The target is a DUF732 domain-containing protein.

Target sequence: MRVTASLATLLILVGCGSSEDENKLTTKDKAYVKVVREEITGVQDMSDEKLVALAITACEVSSSGENFFETIRKISAYNLTESDASYLTGAAFAAYCPENLEKLDQ

Starting nanobody binder, numbered sequentially along the chain: QWQLVESGGGLVQAGGSLRLSCTASGFTEPINFMGWYRQTAGNEREWVAFIFNEVFTLYADSVKGRFTISRDNAKNTVYLQMNSLKPEDTAVYYCAAAVFNPNGKLHWGQGTPVTVSS

A model of the two together, with the target as the first chain:
Amino acid sequence: MRVTASLATLLILVGCGSSEDENKLTTKDKAYVKVVREEITGVQDMSDEKLVALAITACEVSSSGENFFETIRKISAYNLTESDASYLTGAAFAAYCPENLEKLDQ
Amino acid sequence: QWQLVESGGGLVQAGGSLRLSCTASGFTEPINFMGWYRQTAGNEREWVAFIFNEVFTLYADSVKGRFTISRDNAKNTVYLQMNSLKPEDTAVYYCAAAVFNPNGKLHWGQGTPVTVSS
Repeated sequence: MRVTASLATLLILVGCGSSEDENKLTTKDKAYVKVVREEITGVQDMSDEKLVALAITACEVSSSGENFFETIRKISAYNLTESDASYLTGAAFAAYCPENLEKLDQ
Repeated sequence: QWQLVESGGGLVQAGGSLRLSCTASGFTEPINFMGWYRQTAGNEREWVAFIFNEVFTLYADSVKGRFTISRDNAKNTVYLQMNSLKPEDTAVYYCAAAVFNPNGKLHWGQGTPVTVSS
């Protein structure tokens, strides 16, 4: 009888390392990305992760005190038209920071 | 001029159900967003449920599994089916709607009161 298999098992366990965060989008993130890509064309060159990060940025800008128009202006700096930036910002509020939707209220 | 008209509020016992509806008129562009907020006396309005593009829905944690939002685009009407109601759901429920463009504004209905008795 040969007892030779134990060392290979230990090497497999040591090889379990890191994973990339690129596959950690939530179900909400994926739904948000799908809706935004279907509605606006200016985001075709952005990764899914970039779109979610931009949504969080819109939420952060608005929560710091900026009104909706000022938030759109800052978001449009990411090479978006005002129309695309306004949709992206409104969708971001709905998905990630619904408390900021009241900032559309005049 | 935008108008949002809610209906379906009332008095119900805990564990019961209500269905709210809200019809929008006066819009010149397709409505991107419709949803529901609620407000108790002395507090700020809080969001409850949203729907946009008829496909994507979001719920506040306090209502998940009990409330269902849906929309009939042909009638510009949003519904909130409220099941397993609790006394904590007592509030005035407001419909909200918007078009997401540079001039977009969130428009509000007058509110429909809901009272859930224990």

Nothing here is measured: every structure and every effect on binding is a computed prediction.

## Mutant 1: N101G + K105E

Both substitutions sit in the binder's CDR3 loop, where N101 grazes target F68, I72 and S86, and K105 just reaches target L104. Following N101G + K105E, the binder is predicted to bind less tightly, so the starting design remains the baseline. The mutant cannot be placed reliably on the target, which leaves the cause open.

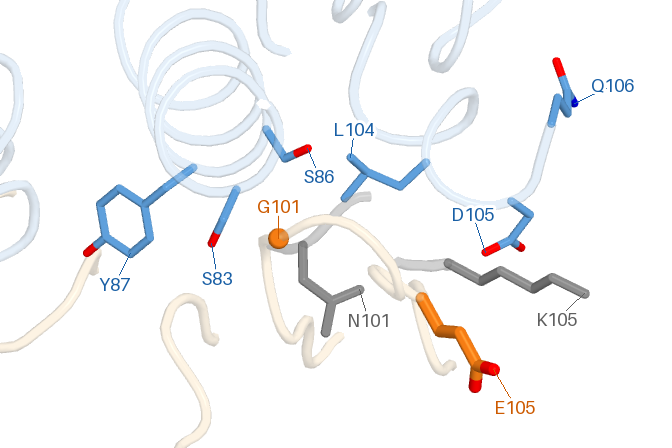
N101G + K105E near target S86, Y87 and L104, with old side chains in gray, new ones in orange and target residues in blue. Only one of the repeated predictions is pictured each time, with dashes for its possible hydrogen bonds; the text follows the consensus of the predictions, so the two can differ.

## Mutant 2: F52I + F100M

F52 in CDR2 rests on target V35, A91 and A94. F100 in CDR3 lies against target Y87, G90, A91, L101 and L104, with a backbone hydrogen bond to S86. Introduced together, F52I + F100M lower the predicted affinity. No dependable pose emerges, though smaller side chains may fail to cover what the two rings cover.

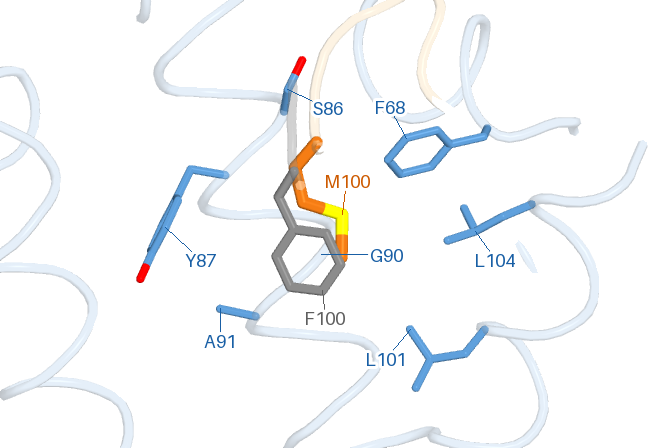
F100M among target S86, Y87, G90, A91 and L104.

## Mutant 3: F33L + L58V

F33 in CDR1 contacts target A94 and L101, while L58 in CDR2 leans on target P98. Owing to F33L + L58V, the modelled complex strengthens greatly, and this mutant becomes the baseline.

L33 keeps the same partners, V58 only skims target A94, A95 and P98, and binder F100 loses target L101. These contacts do not explain the gain. Smaller hydrophobic side chains may let the surfaces settle together more easily, but neither substitution can take the credit alone.

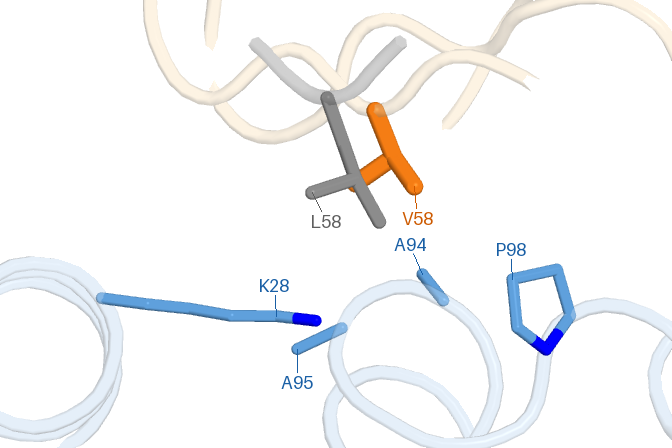
L58V beside target A94, A95 and P98.

## Mutant 4: F50T + F100L

F50 in CDR2 covers target P98 and L101, and F100 now meets target Y87, G90, A91 and L104. The predicted outcome of F50T + F100L is a less stable complex, so the baseline stands.

T50 keeps only target L101, and L100 only target Y87 and G90. Giving up both rings probably buries less hydrophobic surface.

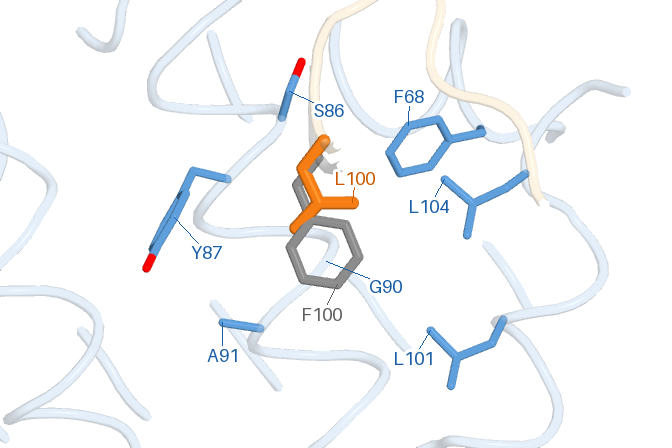
F100L with target Y87, G90, A91 and L104.

## Mutant 5: L106W

L106 in CDR3 sits against target L104 and D105. If L106W is introduced, the computed verdict is impaired binding, and leucine stays.

W106 keeps those neighbors and adds hydrogen bonds to target D105 and the backbone of target L101. Elsewhere, however, binder L33, N53 and F100 lose touch with target A94, V35 and A91, respectively. The bulky indole may buy its local gains by shifting the rest of the binder.

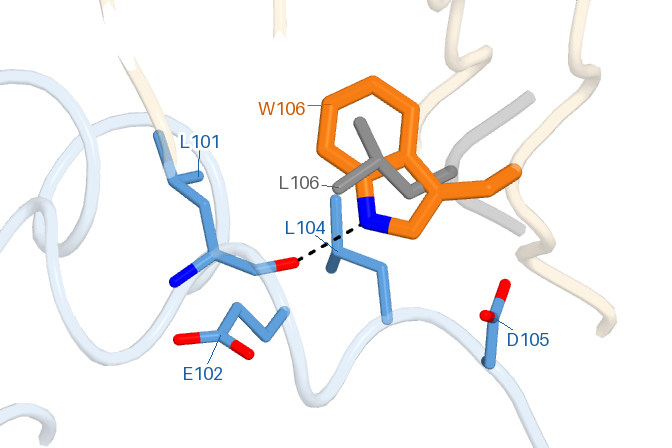
L106W beside target L101, L104 and D105.

## Mutant 6: A98W + K105Y

A98 and K105, both in CDR3, make only glancing contact with target L104. Predicted binding by the A98W + K105Y mutant trails that of the baseline.

W98 reaches target L101 and L104 and hydrogen bonds to the L101 backbone, while Y105 remains peripheral. Binder W108 loses its hydrogen bond to target D105, and binder N53 and P102 also shed contacts. Again, a new tryptophan seems to disturb more than it adds.

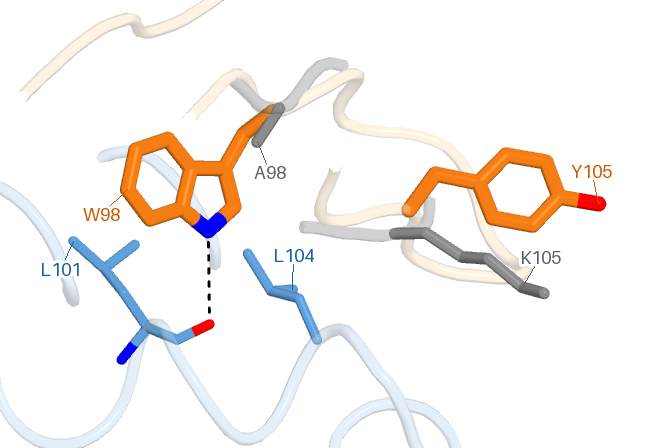
A98W + K105Y with target L101 and L104.

## Mutant 7: V58E + P102L

V58 lightly brushes target A94, A95 and P98, and P102 in CDR3 rests on target E82 and S86. Following V58E + P102L, the binder is expected to hold the target less tightly, so neither is kept.

E58 forms a salt bridge with target K28, and L102 contacts target I72 and E82. The new charge pair may not repay the cost of stripping water from glutamate, or the loop may miss proline's rigidity.

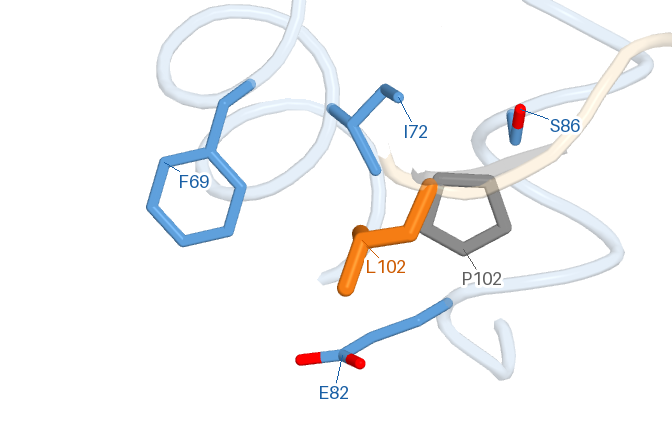
P102L near target I72, E82 and S86.

## Mutant 8: F56G + F100W

F56 in CDR2 spans target K28, A31, Y32 and A95, while F100 lies on target Y87, G90, A91 and L104. Introduced into the binder, F56G + F100W give a predicted affinity far below the baseline's.

G56 does little more than graze target V35. W100 keeps the old ring's partners and adds target S86, including a backbone hydrogen bond. The emptied hydrophobic site at position 56 is the likelier culprit, although this pair cannot prove it.

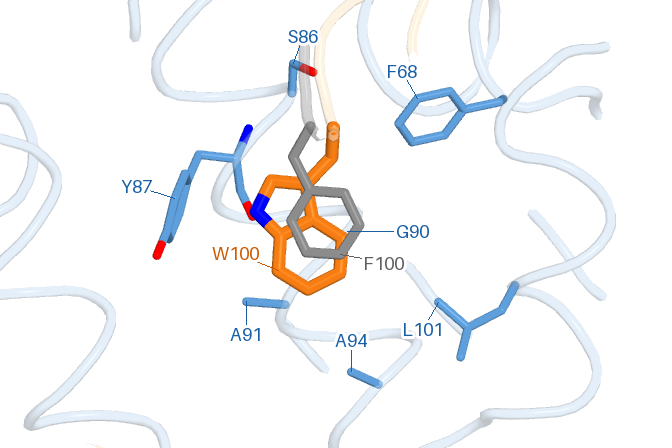
F100W among target S86, Y87, G90 and A91.

## Mutant 9: G104A

Binder G104, in CDR3, is only just within reach of target F68 and L104. Owing to G104A, the predicted complex strengthens, and the substitution joins the baseline.

The new methyl group settles against target F68. Binder V55 and V58 gain contact with target V35 and P98, respectively, while some other contacts slip away. Alanine plausibly fills a small gap and makes the loop less flexible.

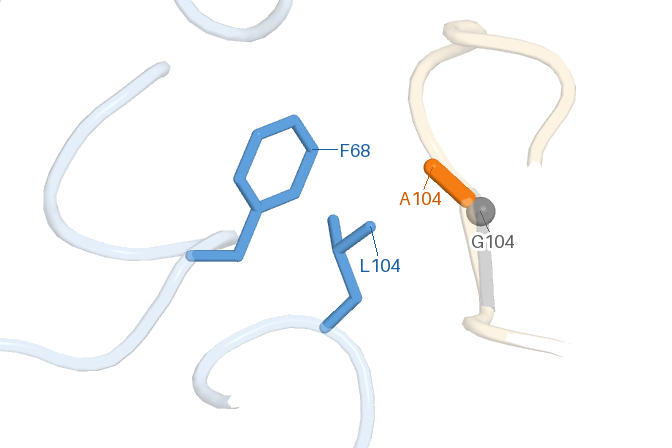
G104A beside target F68 and L104.

## Mutant 10: N53R

N53 in CDR2 hydrogen bonds to target Y87. The computed outcome of N53R is a more stable complex, making this the new baseline.

R53 preserves that hydrogen bond and adds a salt bridge to target E38, with no contacts changing elsewhere. Arginine is long and positively charged, and its ability to serve both partners probably explains the gain.

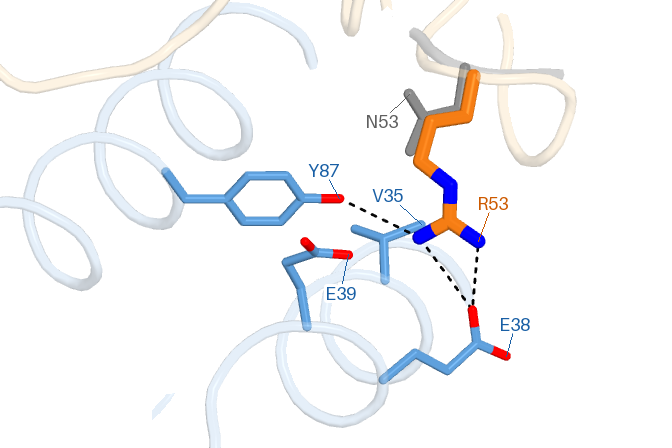
N53R with target V35, E38, E39 and Y87.

## Mutant 11: R53Q + P102N

R53 links target E38 and Y87, and P102 now contacts target E82 and S83. If R53Q + P102N are introduced, the predicted verdict is weaker binding, so the baseline holds.

Q53 keeps the hydrogen bond to target Y87 but has no charge for a salt bridge, and N102 retains only target E82. Both the lost charge pair and a looser CDR3 could contribute.

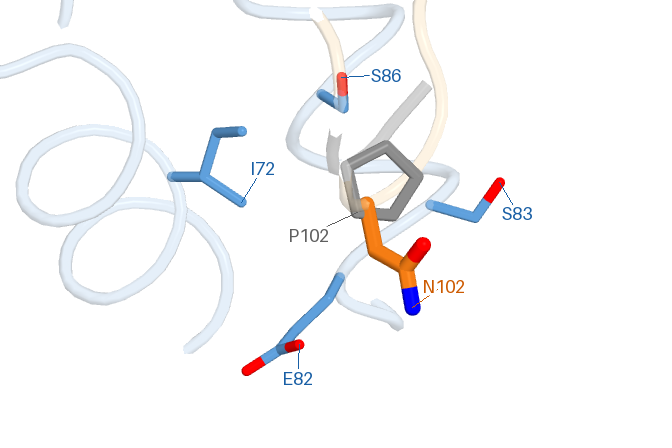
P102N near target E82, S83 and S86.

## Mutant 12: R53L

Here the arginine that engages target E38 and Y87 is replaced on its own. Modelled binding by the R53L mutant falls short of the baseline's.

L53 rests on target V35 but makes neither the salt bridge nor the hydrogen bond. A hydrophobic contact appears to be a poor trade for those polar interactions.

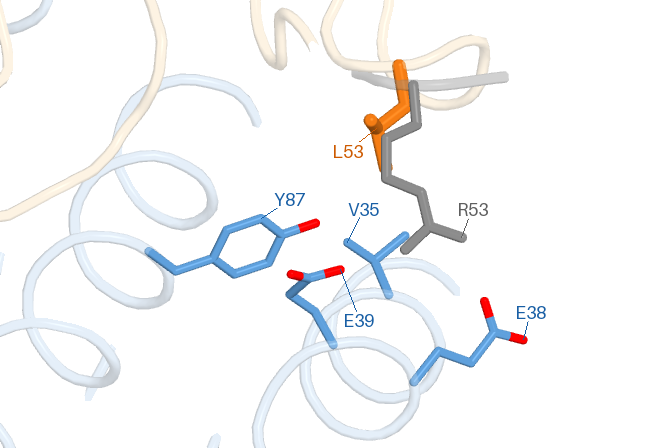
R53L with target V35, E38 and Y87.

## Mutant 13: F56L + L106M

F56 currently touches target A31, V35, A94 and A95, and L106 touches target L104. Following F56L + L106M, the binder is predicted to bind more tightly, and both substitutions enter the baseline.

L56 nestles among target A31, Y32, V35, A91 and A95. M106 contacts target L101 and L104, with a hydrogen bond between its backbone and that of L104. Binder F52 also gains target G90 and A94. Leucine may fit between the helices better than a flat ring, and flexible methionine may adapt better to its patch, but their shares cannot be separated.

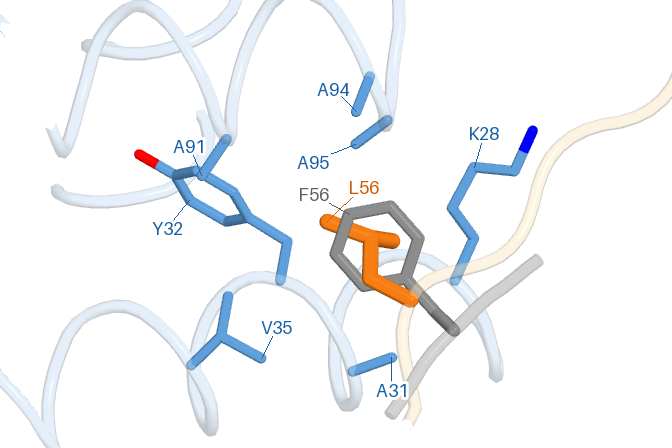
F56L among target A31, Y32, V35, A91 and A95.

## Mutant 14: F52S

F52 now stretches across target V35, Y87, G90, A91 and A94. Introduced into the binder, F52S severely compromises the predicted affinity and is dropped.

S52 scarcely reaches target V35, and neighboring binder R53 loses its hold on target V35, E38 and Y87. The ring therefore seems both to bury hydrophobic surface and to keep the arginine in position.

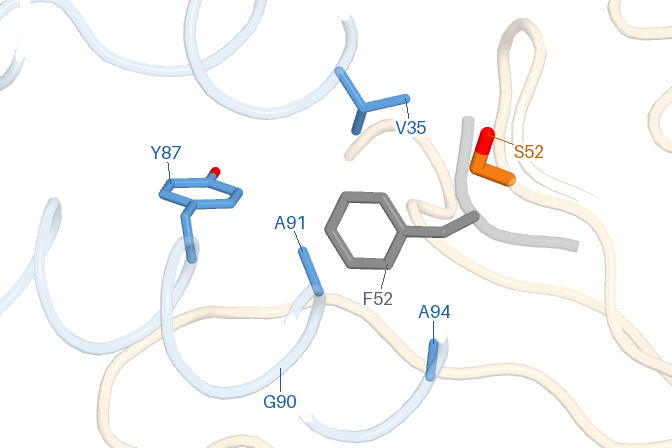
F52S with target V35, Y87, G90, A91 and A94.

## Mutant 15: F100I

In this baseline, F100 contacts target F68, S86, G90 and L104 and makes a backbone hydrogen bond to S86. The predicted outcome of F100I is a destabilized complex, so phenylalanine stays.

I100 only skims target S86, Y87, G90 and L104. The backbone hydrogen bonds from binder positions 100 and 101 to target S86 both disappear. Isoleucine, shorter and branched near the backbone, probably cannot fill the ring's space.

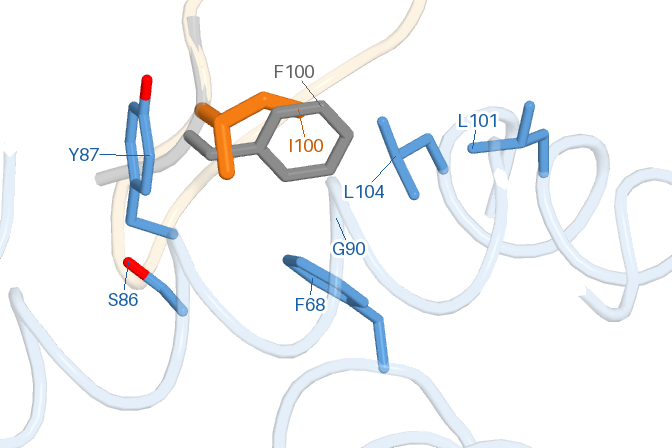
F100I among target F68, S86, G90 and L104.

## Mutant 16: N32G + F100I

N32 in CDR1 leans on target Y87, while F100 occupies its site by target F68, S86, G90 and L104. If N32G + F100I are introduced, the computed verdict is a large impairment relative to the baseline.

G32 has no lasting contact with the target, and I100 rests only on target Y87. Since F100I alone costs less, the N32 side chain appears to matter, at least when the ring at position 100 is gone. Glycine may also loosen CDR1.

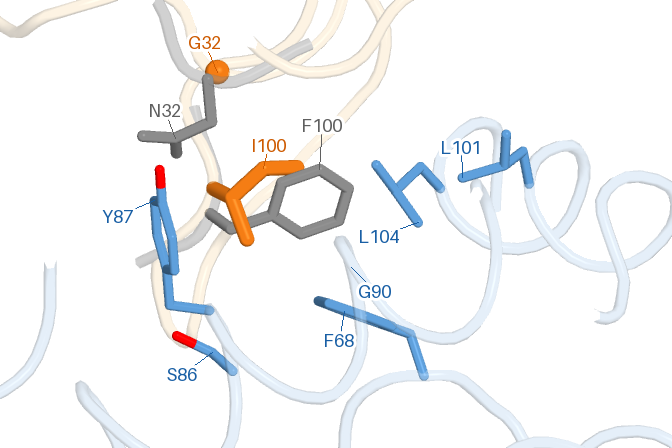
N32G + F100I with target F68, S86, Y87 and G90.

## Mutant 17: L56Y + M106Y

L56 sits among target A31, Y32, V35, A91 and A95, and M106 lies on target L101 and L104. Owing to L56Y + M106Y, the modelled complex weakens sharply, and the baseline is retained.

Y56 contacts only target K34 and V35. Y106 adds target E102 but loses the backbone hydrogen bond to target L104. Tyrosine may be too long or polar for the site at 56, and the change at 106 recalls the trouble with tryptophan there. Either could contribute.

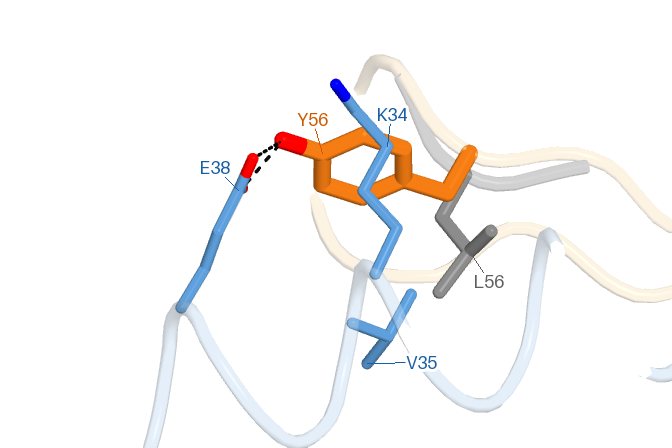
L56Y near target K34, V35 and E38, with the old binder laid onto the new pose.

## Mutant 18: K105Y

Binder K105 still makes only marginal contact with target L104. Predicted binding by the K105Y mutant resembles that of the baseline, so lysine stays.

Y105 is just as peripheral, and a few contacts lost elsewhere carry no evident cost. This points toward A98W as the problem in mutant 6, although the baseline has changed since then.

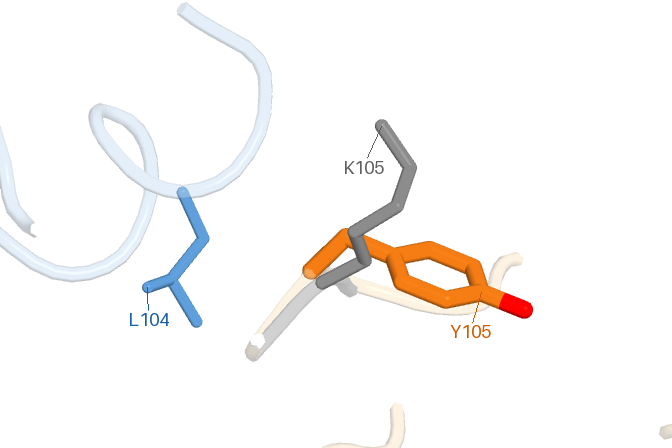
K105Y beside target L104.

## What this target wants

The best design in the series is mutant 13, which carries F33L + N53R + F56L + L58V + G104A + L106M. It is predicted to bind far better than the start, and its interface is modelled with confidence.

Final sequence: QWQLVESGGGLVQAGGSLRLSCTASGFTEPINLMGWYRQTAGNEREWVAFIFREVLTVYADSVKGRFTISRDNAKNTVYLQMNSLKPEDTAVYYCAAAVFNPNAKMHWGQGTPVTVSS

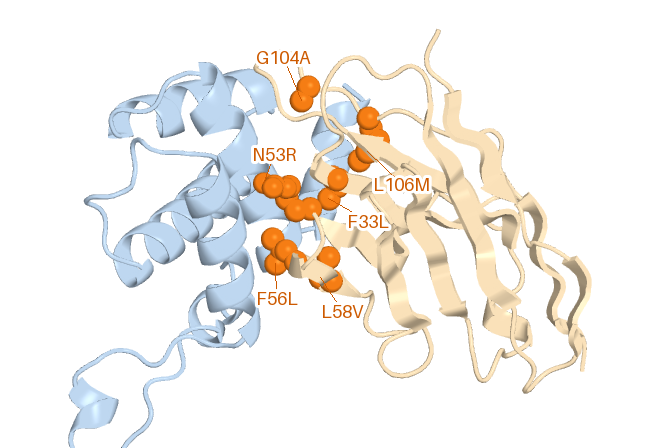
The whole final complex, with the target in pale blue, the binder in pale orange and side chains that differ from the start as orange spheres.

The predictions favor a closely fitted, mostly hydrophobic surface against the target's helices. Phenylalanines at binder positions 52 and 100 anchor it around target G90, where small target residues leave room for flat rings. Arginine is favored at 53, where it can pair with target E38 and hydrogen bond to target Y87, which binder N32 also contacts. Binder F50 and P102 look worth keeping, though each is only replaced alongside another substitution. Framework residues Y37, W47 and W108 meet target E102, P98 and D105, respectively, but are untested.

Around the anchors, the predictions favor modest hydrophobic side chains: alanine at 104 and, judged as pairs, leucine at 33 with valine at 58, and leucine at 56 with methionine at 106. Position 105 accepts either lysine or tyrosine.

They disfavor shrinking the anchor rings, removing the charge at 53 and putting tryptophan at 106. Paired substitutions also caution against glycine at 32 or 56, tyrosine at 56 or 106, and tryptophan at 98. A bulky side chain can make new contacts and still lower predicted affinity, so check what the rest of the interface loses to accommodate it.